Scientist: The target is a bacterial ABM domain-containing protein: MSAKYSNVVRFMVKPGMNDAFEKAVHSGGGLHNGELHQVFIKTGDRSYCGWSFWESEEAMVAARPELIEYLDTCREYLEEISPELGVTDPVSGPVIHDISRD

The starting binder is an antibody Fv: VH: EVQLVESGGGLVKPGGSLRLSCAASGFIVSKSWMHWVRQTPEKRLEWVATIGRDGDDKYFPDSVKGRFTISRDNAKNSLYLQMNSLRAEDTAVYYCARDAETKGTSERGLMEVWGQGTTVTVSS VL: DIVMTQTPLSLSVTPGQPASISCKSSQRLSLYNLDHILNWYLQKPGQSPQLLIYYFFFRASGVPDRFSGSGSGTDFTLKISRVEAEDVGVYYCMQVTGERITFGGGTKVEIK

Backbone model:
């Protein structure tokens, strides 16, 4: 099953909270309904990016309550990115190219 | 059954202090996002304070920051709002509210459960 | 501070007819940002506020399907497809961005 929609979320972790944040991510459980793949990467000293792939935009939007619940397990470790954004900085859109190795 | 009951409202002079209480039943206050919201005589709703579930994170709007504090007492499963340096514009019905609970954790920002409110009047 | 502006201030509706309430935010609220929240509340006469719509579109438990939320960016709408007598009260939108919470000024709905 190939993804039709993807979401990338940037986070900044409070000083000294990296290990706690990563532990919360590891404890987050499996994929949500309609989520096909999820990856978290560390992109800098206190910066991270969570990347998810979905069956459809509608599936991702329907999962919003579960996704907020997941965020709230690690919210205390997160630094505000800006007053306009809060603790999460998302970019999302339809998948236009998807290549995988067998 | 989840229930919230506010108390401690009354008449107070400007510059005075008052402590509001919110008694909770059917859930654990220290594990829930809890809020105080006030309703002015003009029927405007104004957020006043939030306490997080995860280590006493506390948030306030600029209008009350430095004058109000929020706390909890785990032994009594209760939430408190300490109001100092009260002003006439603090006159309102004060509600405590809890965010909805999903899968045993509180979902921040929903404010699904509200108490009946307690009235604070600040007047000379 | 984020300002939430509701229109109209009051609305008088014949039973069975639709009603529409507007809420405009002073900054964009994205349904793709988990730290952006838009909810709708109803306060019936003599009662505390009750949650109607949360996270932009979802109906709270027990809320009839004649209530729906819509909107994007800065403009949000609560619709009642067929107003009933029990729908009387003051409707409020509410936003959350991070830790900051702001209510709209309210819209009073009456039966004429």
């Amino acid at each position: 099953m190939s993804a039709k929609y993807s979401n990338v979320v940037r986070f900044m972790v409070k000083p000294g909270m990296n290990d706690a944040f990563e532990k919360a991510v590891h404890s987050g459980g499996g994929l949500h309904n309609g989520e096909l793949h999820q990856v978290f990467i560390k992109t800098g000293d206190r910066s991270y990016c969570g990347w998810s792939f979905w069956e459809s935009e509608e599936a991702m939007v329907a999962a919003r309550p579960e996704l907020i619940e997941y965020l709230d397990t690690c919210r205390e470790y997160l630094e505000e990115i800006s007053p306009e954004l809060g603790v999460t900085d998302p970019v999302s859109g339809p998948v236009i190219h998807d290549i995988s190795r067998d | 059954e989840v229930q919230l009951v506010e108390s401690g409202g009354g008449l107070v002079k400007p510059g005075g202090s008052l402590r509001l209480s919110c008694a909770a039943s059917g859930f654990i206050v220290s594990k829930s996002w809890m809020h105080w919201v006030r309703q002015t005589p003009e029927k405007r709703l104004e957020w006043v304070a939030t306490i997080g579930r995860d280590g006493d994170d506390k948030y306030f709007p600029d209008s009350v920051k430095g004058r109000f504090t929020i706390s909890r007492d785990n032994a009594k499963n209760s939430l408190y709002l300490q109001m100092n340096s009260l002003r006439a514009e603090d006159t309102a019905v004060y509600y405590c509210a809890r965010d909805a609970e999903t899968k045993g954790t509180s979902e921040r920002g929903l404010m699904e459960v509200w108490g009946q409110g307690t009235t604070v009047t600040v007047s000379s | 501070d984020i300002v939430m502006t509701q229109t109209p201030l009051s609305l008088s509706v014949t039973p069975g007819q639709p009603a529409s309430i507007s809420c405009k935010s002073s900054q964009r609220l994205s349904l793709y940002n988990l730290d952006h929240i838009l909810n709708w509340y109803l306060q019936k006469p003599g009662q505390s506020p009750q949650l109607l719509i949360y996270y932009f579109f979802f109906r709270a438990s027990g809320v009839p399907d004649r209530f729906s939320g819509s909107g994007s960016g800065t403009d949000f709408t609560l619709k009642i497809s067929r107003v009933e007598a029990e729908d009387v009260g003051v409707y409020y939108c509410m936003q959350v961005t991070g830790e900051r919470i702001t209510f709209g000024g309210g819209t009073k709905v009456e039966i004429k």

Where do they meet?

Colleague: Numbering runs sequentially along each chain, with H: and L: marking the binder's heavy and light chains and target residues left unprefixed. CDR-L1 lies between the helical surface around Arg64 and the loop from Glu84 to Thr88. The heavy chain faces the acidic Glu69, Asp72 and Glu76. Every structure and effect on binding here comes from computation rather than experiment.

Scientist: How does binding shift with H:arginine 53 to asparagine and L:isoleucine 37 to leucine? The arginine hydrogen-bonds to the Asp72 backbone, and the isoleucine grazes Arg64.

Colleague: Predicted binding hardly shifts, so the starting design stays. H:Asn53 has no lasting contact, and L:Leu37 only brushes Arg64 and Ile68. That backbone bond seems to contribute little.

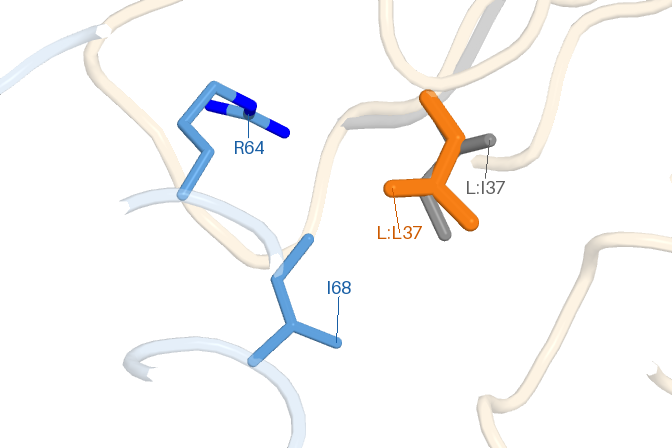
L:isoleucine 37 to leucine near Arg64 and Ile68, with the old side chain gray, the new orange and target residues blue. The close-ups each come from a single predicted structure, whose polar contacts are dashed; the discussion ignores those that don't recur across predictions.

Scientist: Which direction does binding take with H:glycine 55 to serine, L:leucine 31 to histidine, L:tyrosine 32 to histidine and L:leucine 34 to glycine?

Colleague: H:Gly55 has no stable partner, while the light-chain residues cover Glu57, Met60, Val61, Arg64, Leu67, Ile68 and Leu71. Predicted binding goes sharply downward, and no reliable pose emerges. Lost hydrophobic packing is a plausible cause, though no replacement is isolated.

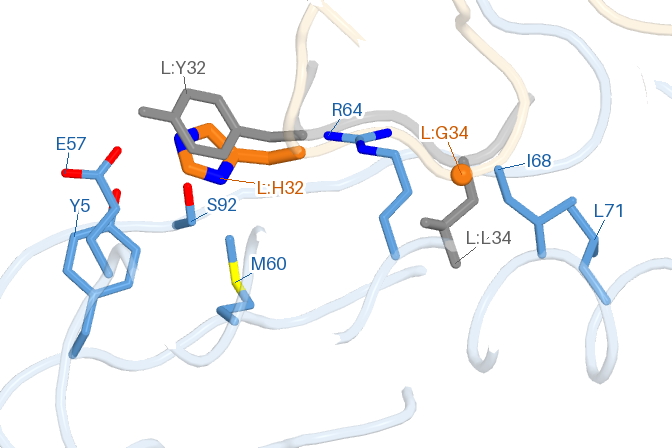
L:tyrosine 32 to histidine and L:leucine 34 to glycine, with Glu57, Met60, Ile68 and Leu71.

Scientist: Can I order H:aspartate 54 to isoleucine with H:glycine 55 to leucine without losing binding? In CDR-H2, the aspartate sits near Glu76 and the glycine holds nothing.

Colleague: Yes, binding is predicted to improve greatly, making this the best design so far. Both new residues pack against Glu76 and Tyr77 and bond to Glu76 through their backbones, and H:Ile54 reaches Thr73. Asp72 gains a hydrogen bond from H:Trp33 and a salt bridge from H:Arg53. Trading charge repulsion for nonpolar packing probably lets the loop settle.

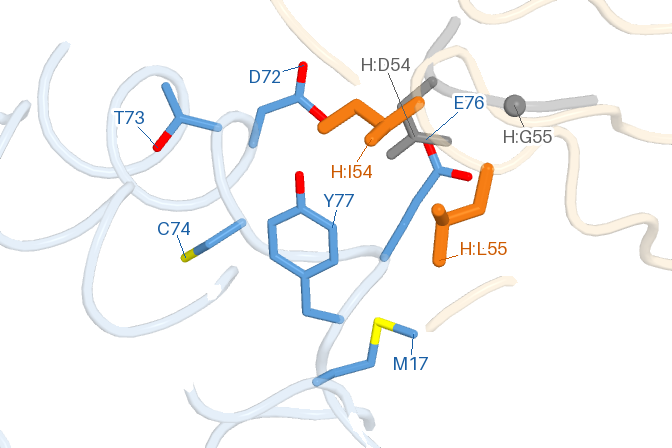
H:aspartate 54 to isoleucine and H:glycine 55 to leucine, with Thr73, Glu76 and Tyr77.

Scientist: Is it favourable or unfavourable to combine H:isoleucine 54 to glutamine, H:serine 106 to arginine, L:aspartate 35 to glutamate and L:phenylalanine 57 to tyrosine?

Colleague: The isoleucine packs as just described, the serine grazes Glu69 and Asp72, the aspartate pairs with Arg75, and the phenylalanine meets Val61. The prediction is strongly unfavourable. The light chain keeps those contacts, but H:Gln54 disengages and H:Arg106 approaches the positive Arg75. Lost packing and repulsion may both contribute.

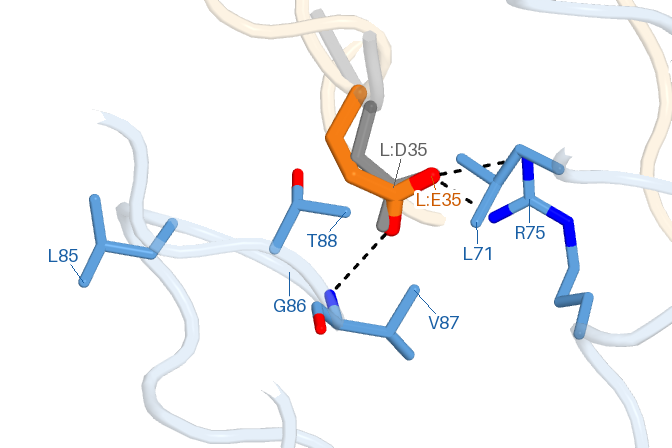
L:aspartate 35 to glutamate, with Arg75, Gly86, Val87 and Thr88.

Scientist: Is H:arginine 53 to asparagine with L:isoleucine 37 to valine likely to hurt? The arginine now pairs with Asp72, while the isoleucine still grazes Arg64.

Colleague: Yes, it is predicted to hurt. L:Val37 changes little, but Asp72 loses its bonds to H:Arg53 and H:Trp33. The arginine probably matters more now that it forms a salt bridge.

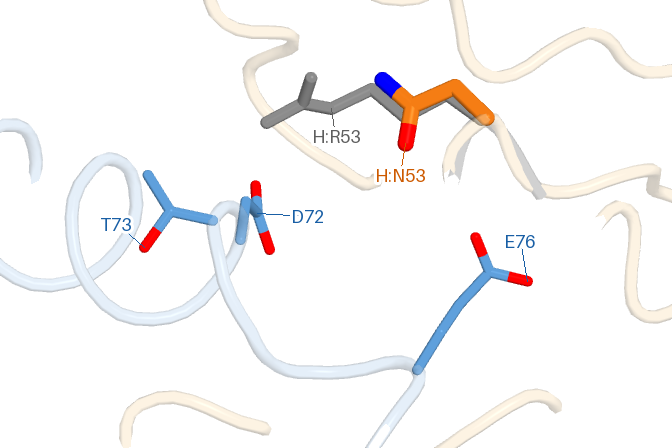
H:arginine 53 to asparagine, with Asp72, Thr73 and Glu76.

Scientist: Predict complex formation with H:aspartate 57 to glutamate and L:phenylalanine 58 to tyrosine. The aspartate pairs with Lys14, and the ring rests on Ala62 and Pro65.

Colleague: It is predicted to be essentially unaffected, so neither is kept. H:Glu57 retains Lys14 and L:Tyr58 retains Pro65, so these conservative replacements apparently preserve enough.

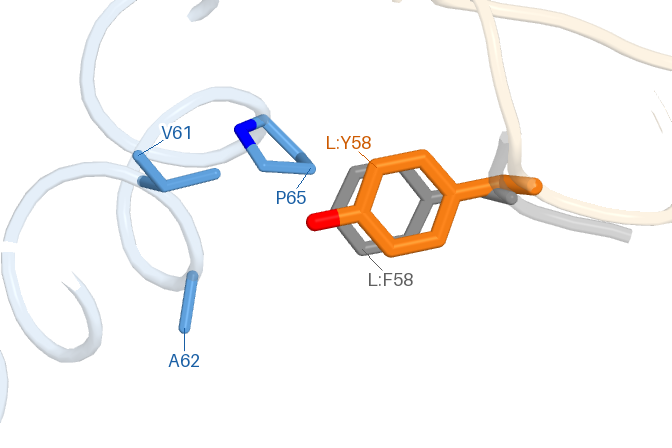
L:phenylalanine 58 to tyrosine, with Val61, Ala62 and Pro65.

Scientist: How does binding shift with H:isoleucine 54 to proline and H:glutamate 107 to leucine? The isoleucine covers Thr73, Glu76 and Tyr77, and the glutamate neighbours Glu69.

Colleague: It shifts far downward in the prediction. Neither new residue holds the target, and H:Trp33 and H:Arg53 lose bonds to Asp72. Proline lacks a backbone NH, which could explain the lost bond to Glu76.

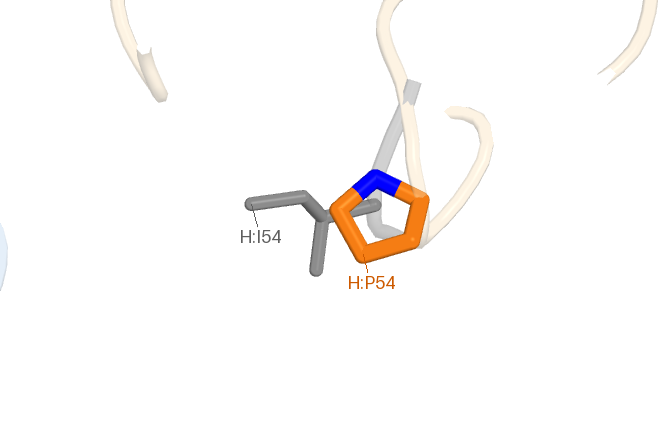
H:isoleucine 54 to proline, with the old binder laid onto the new pose.

Scientist: Give the direction for H:isoleucine 54 to lysine, at that same patch, with H:aspartate 56 to arginine, where the aspartate skims Glu76.

Colleague: Steeply downward for modelled binding. H:Arg56 remains peripheral. H:Lys54 forms a salt bridge with Glu76 but gives up Thr73 and Tyr77, and neighbouring bonds to Asp72 disappear. Charge pairing seems a poor substitute for the isoleucine's fit.

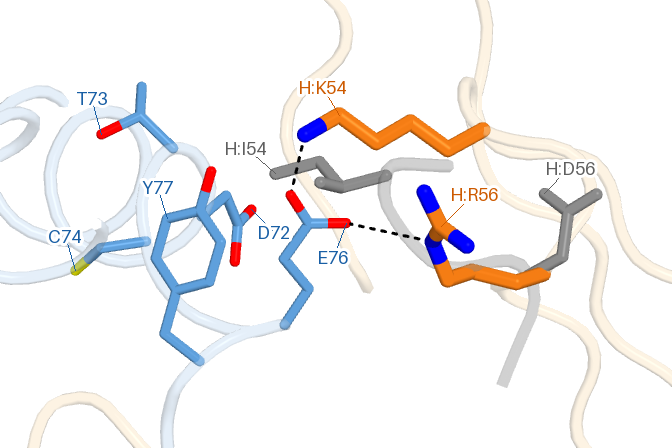
H:isoleucine 54 to lysine and H:aspartate 56 to arginine, with Thr73, Glu76 and Tyr77.

Scientist: Can I order L:leucine 34 to phenylalanine with L:aspartate 35 to lysine without losing binding? The leucine contacts Leu67 and Ile68, and the aspartate holds Arg75 and Gly86 through Thr88.

Colleague: No, a large drop is expected, with no dependable pose. The ring may crowd the helix, and lysine may repel Arg75.

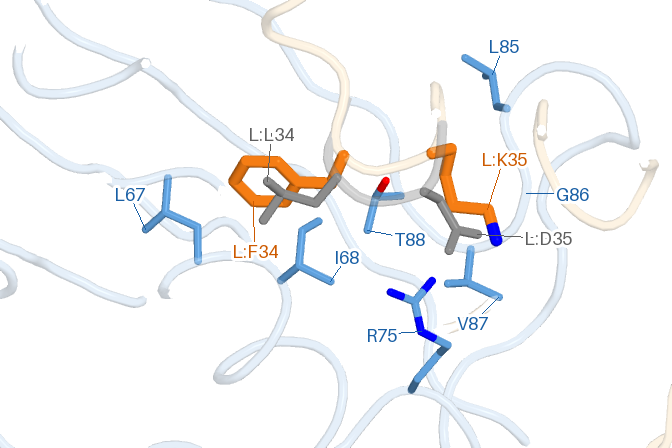
L:leucine 34 to phenylalanine and L:aspartate 35 to lysine, with Leu67, Ile68 and Arg75.

Scientist: Is H:glycine 52 to histidine with H:leucine 55 to glutamate favourable or unfavourable? The glycine just reaches Glu76, and the leucine lies against Glu76 and Tyr77.

Colleague: Unfavourable, as computed. H:His52 finds no partner, and H:Glu55 loses the packing while placing a negative charge beside Glu76, probably restoring repulsion.

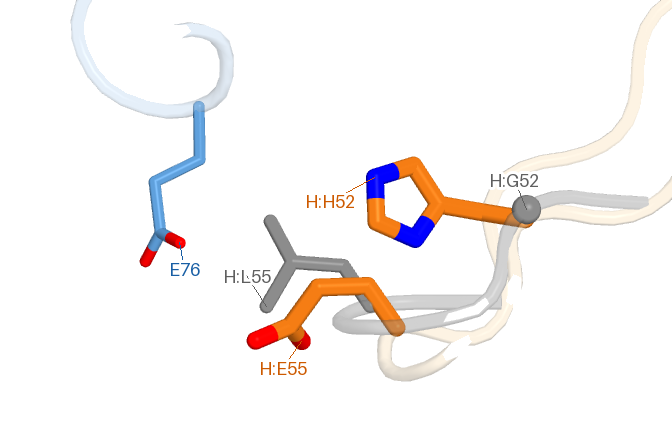
H:glycine 52 to histidine and H:leucine 55 to glutamate near Glu76, with the old binder laid onto the new pose.

Scientist: Would it hurt to combine L:tyrosine 32 to glycine, L:leucine 34 to threonine, L:histidine 36 to serine and L:arginine 100 to tyrosine?

Colleague: The tyrosine touches Glu57 and Met60, the leucine Leu67 and Ile68, the histidine Arg64 and Glu84, and the arginine Pro83. Yes, predicted binding suffers badly. The pose is too uncertain to read, but shrinking CDR-L1 side chains plausibly removes its support.

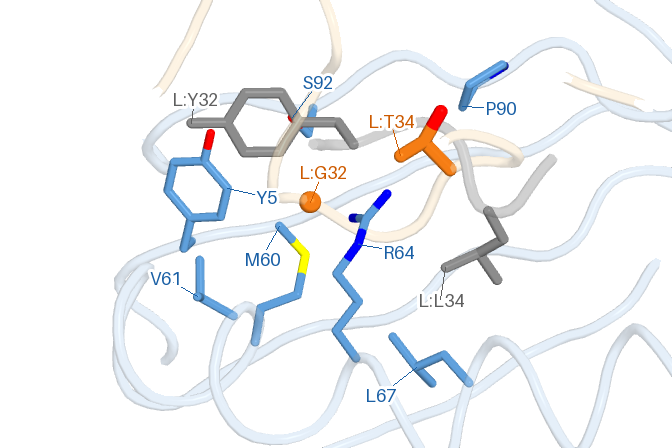
L:tyrosine 32 to glycine and L:leucine 34 to threonine, with Met60, Arg64 and Leu67.

Scientist: Predict the outcome of H:aspartate 57 to asparagine, L:serine 30 to glutamine, L:aspartate 35 to isoleucine and L:tyrosine 55 to leucine.

Colleague: The aspartates pair with Lys14 and Arg75 respectively, the serine brushes Arg64, and the tyrosine covers Pro65 and Ile68. Complex formation is predicted to be strongly disfavoured, and the variant cannot be placed reliably. Removing both acids may contribute.

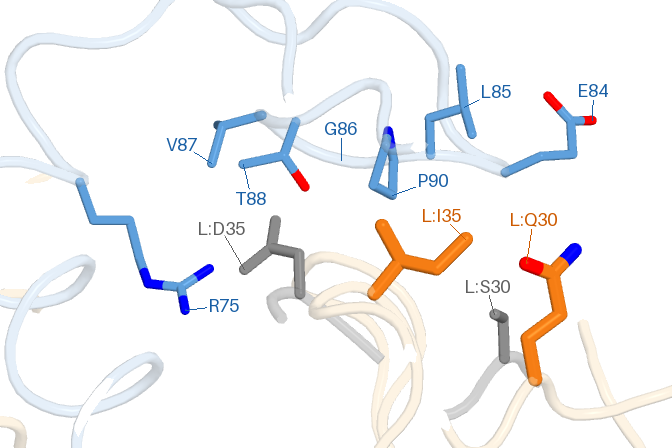
L:aspartate 35 to isoleucine and L:serine 30 to glutamine, with Arg75, Glu84 and Thr88.

Scientist: How does binding shift with L:asparagine 33 to aspartate and L:tyrosine 55 to alanine? The asparagine bonds to Arg64, Leu85 and Thr88, and the tyrosine covers Pro65 and Ile68.

Colleague: Computed binding shifts downward. L:Asp33 loses the bonds to the Leu85 and Thr88 backbones, probably because it lacks the amide donor, and L:Ala55 scarcely reaches the helix. Either loss could matter.

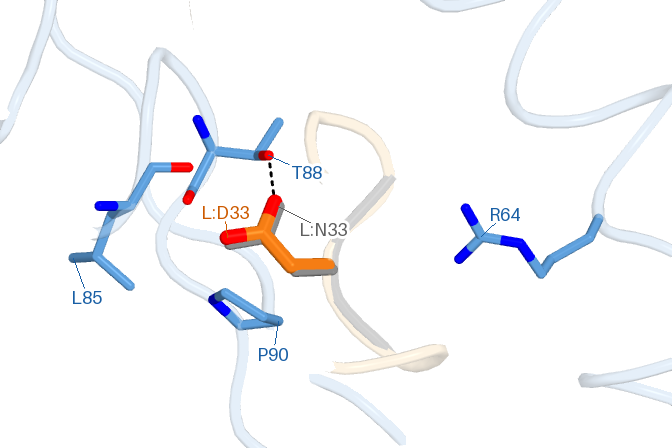
L:asparagine 33 to aspartate, with Arg64, Leu85, Thr88 and Pro90.

Scientist: Which direction for H:aspartate 57 to histidine with L:glutamate 99 to lysine? These acids currently pair with Lys14 and Arg75 respectively.

Colleague: Downward: predicted binding deteriorates. H:His57 still hydrogen-bonds to Lys14, while L:Lys99 only grazes Glu80. Losing both salt bridges, along with heavy-chain bonds to Asp72, is the likely cost.

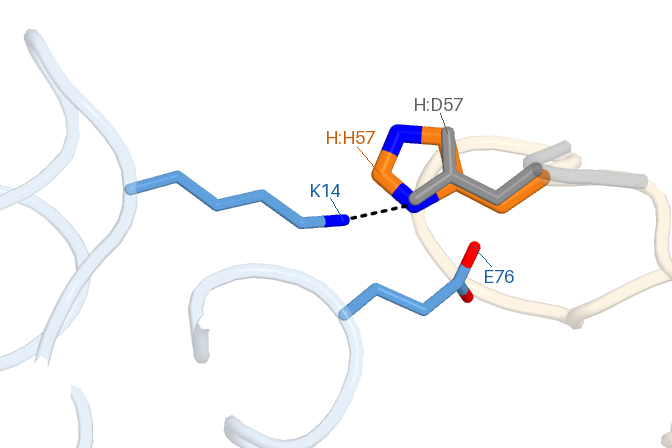
H:aspartate 57 to histidine, with Lys14 and Glu76.

Scientist: Can I order H:glycine 52 to threonine with H:glutamate 107 to leucine without losing binding? The glycine skims Glu76, and the glutamate faces Glu69.

Colleague: Yes, binding is expected to improve, and this becomes the best design so far. H:Thr52 hydrogen-bonds to Glu76, while Glu69 gains packing from H:Leu107 and a bond from H:Thr102. Relieving repulsion probably helps, which suggests proline was the problem in the earlier H:Leu107 variant.

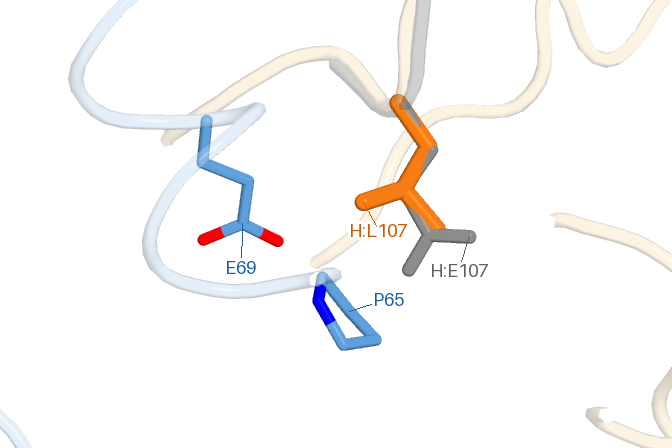
H:glutamate 107 to leucine, with Pro65 and Glu69.

Scientist: Is it favourable or unfavourable to combine H:tryptophan 33 to tyrosine, H:threonine 105 to isoleucine, H:arginine 108 to tyrosine and L:leucine 31 to isoleucine?

Colleague: The tryptophan contacts Asp72 and Glu76, the threonine Glu69, the arginine Arg75, and the leucine Val61 and Arg64. The prediction is favourable, so all are carried forward. H:Tyr33 bonds to Glu76, H:Ile105 spans Glu69, Asp72 and Thr73, and H:Tyr108 lies against Arg75 without repelling it. Together these apparently outweigh L:Ile31 leaving Val61 and H:Arg53 losing its salt bridge.

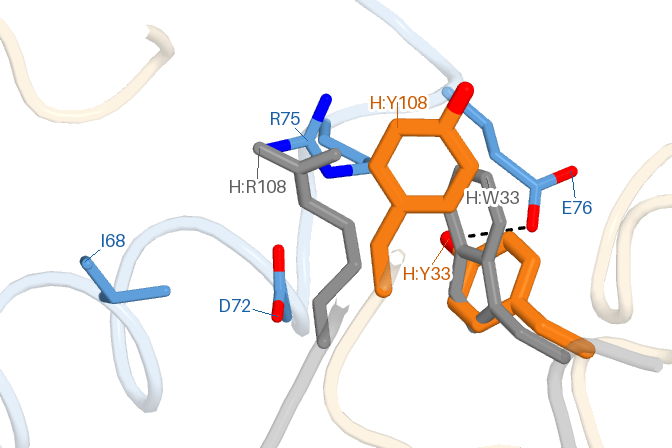
H:tryptophan 33 to tyrosine and H:arginine 108 to tyrosine, with Asp72, Arg75 and Glu76.

Scientist: Would it hurt to combine H:threonine 52 to arginine, H:arginine 53 to tyrosine, L:isoleucine 31 to histidine and L:phenylalanine 58 to leucine?

Colleague: The threonine bonds to Glu76, the arginine to Asp72 and Glu76, and the isoleucine to Arg64, while the phenylalanine covers Ala62, Arg64 and Pro65. No, predicted binding stays about level, and none is kept. L:His31 gains Val61 and H:Leu55 regains Tyr77, but H:Arg52 nears Arg75, H:Tyr53 releases Asp72 and L:Leu58 loses packing. The contacts don't clearly explain the even result.

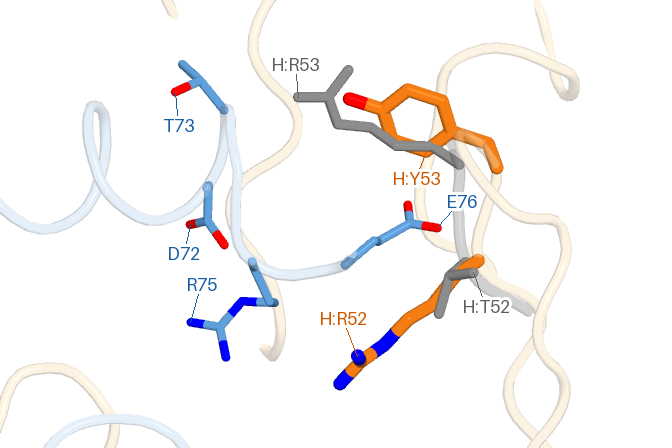
H:threonine 52 to arginine and H:arginine 53 to tyrosine, with Asp72, Arg75 and Glu76.

Scientist: Which design is best overall?

Colleague: The one carrying H:Tyr33, H:Thr52, H:Ile54, H:Leu55, H:Ile105, H:Leu107, H:Tyr108 and L:Ile31, predicted to bind far better than the start: VH: EVQLVESGGGLVKPGGSLRLSCAASGFIVSKSYMHWVRQTPEKRLEWVATITRILDDKYFPDSVKGRFTISRDNAKNSLYLQMNSLRAEDTAVYYCARDAETKGISLYGLMEVWGQGTTVTVSS VL: DIVMTQTPLSLSVTPGQPASISCKSSQRLSIYNLDHILNWYLQKPGQSPQLLIYYFFFRASGVPDRFSGSGSGTDFTLKISRVEAEDVGVYYCMQVTGERITFGGGTKVEIK

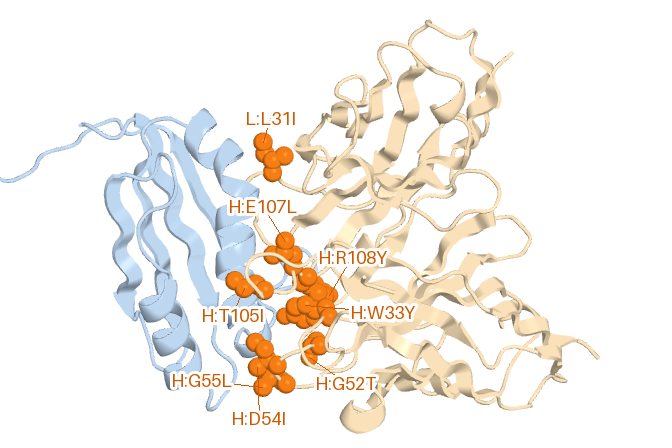
The final complex, with the target pale blue, the binder pale orange and side chains that differ from the start as orange spheres.

Scientist: What does this target want from a binder?

Colleague: Along the helix from Glu69 to Tyr77, the predictions favour uncharged packing: aliphatic side chains at H:54, H:55, H:105 and H:107, hydroxyl groups at H:33 and H:52 for Glu76, and tyrosine at H:108 against Arg75. They also favour keeping CDR-L1's aromatic L:Tyr32, amide-bearing L:Asn33 and aliphatic L:Leu34, the ring of L:Tyr55, and acids at L:35 and H:57 for Arg75 and Lys14.

They disfavour acids at H:54 or H:55, polar residues or proline at H:54, and stripping down CDR-L1. Because the replacements come in groups, each single-position preference remains an inference.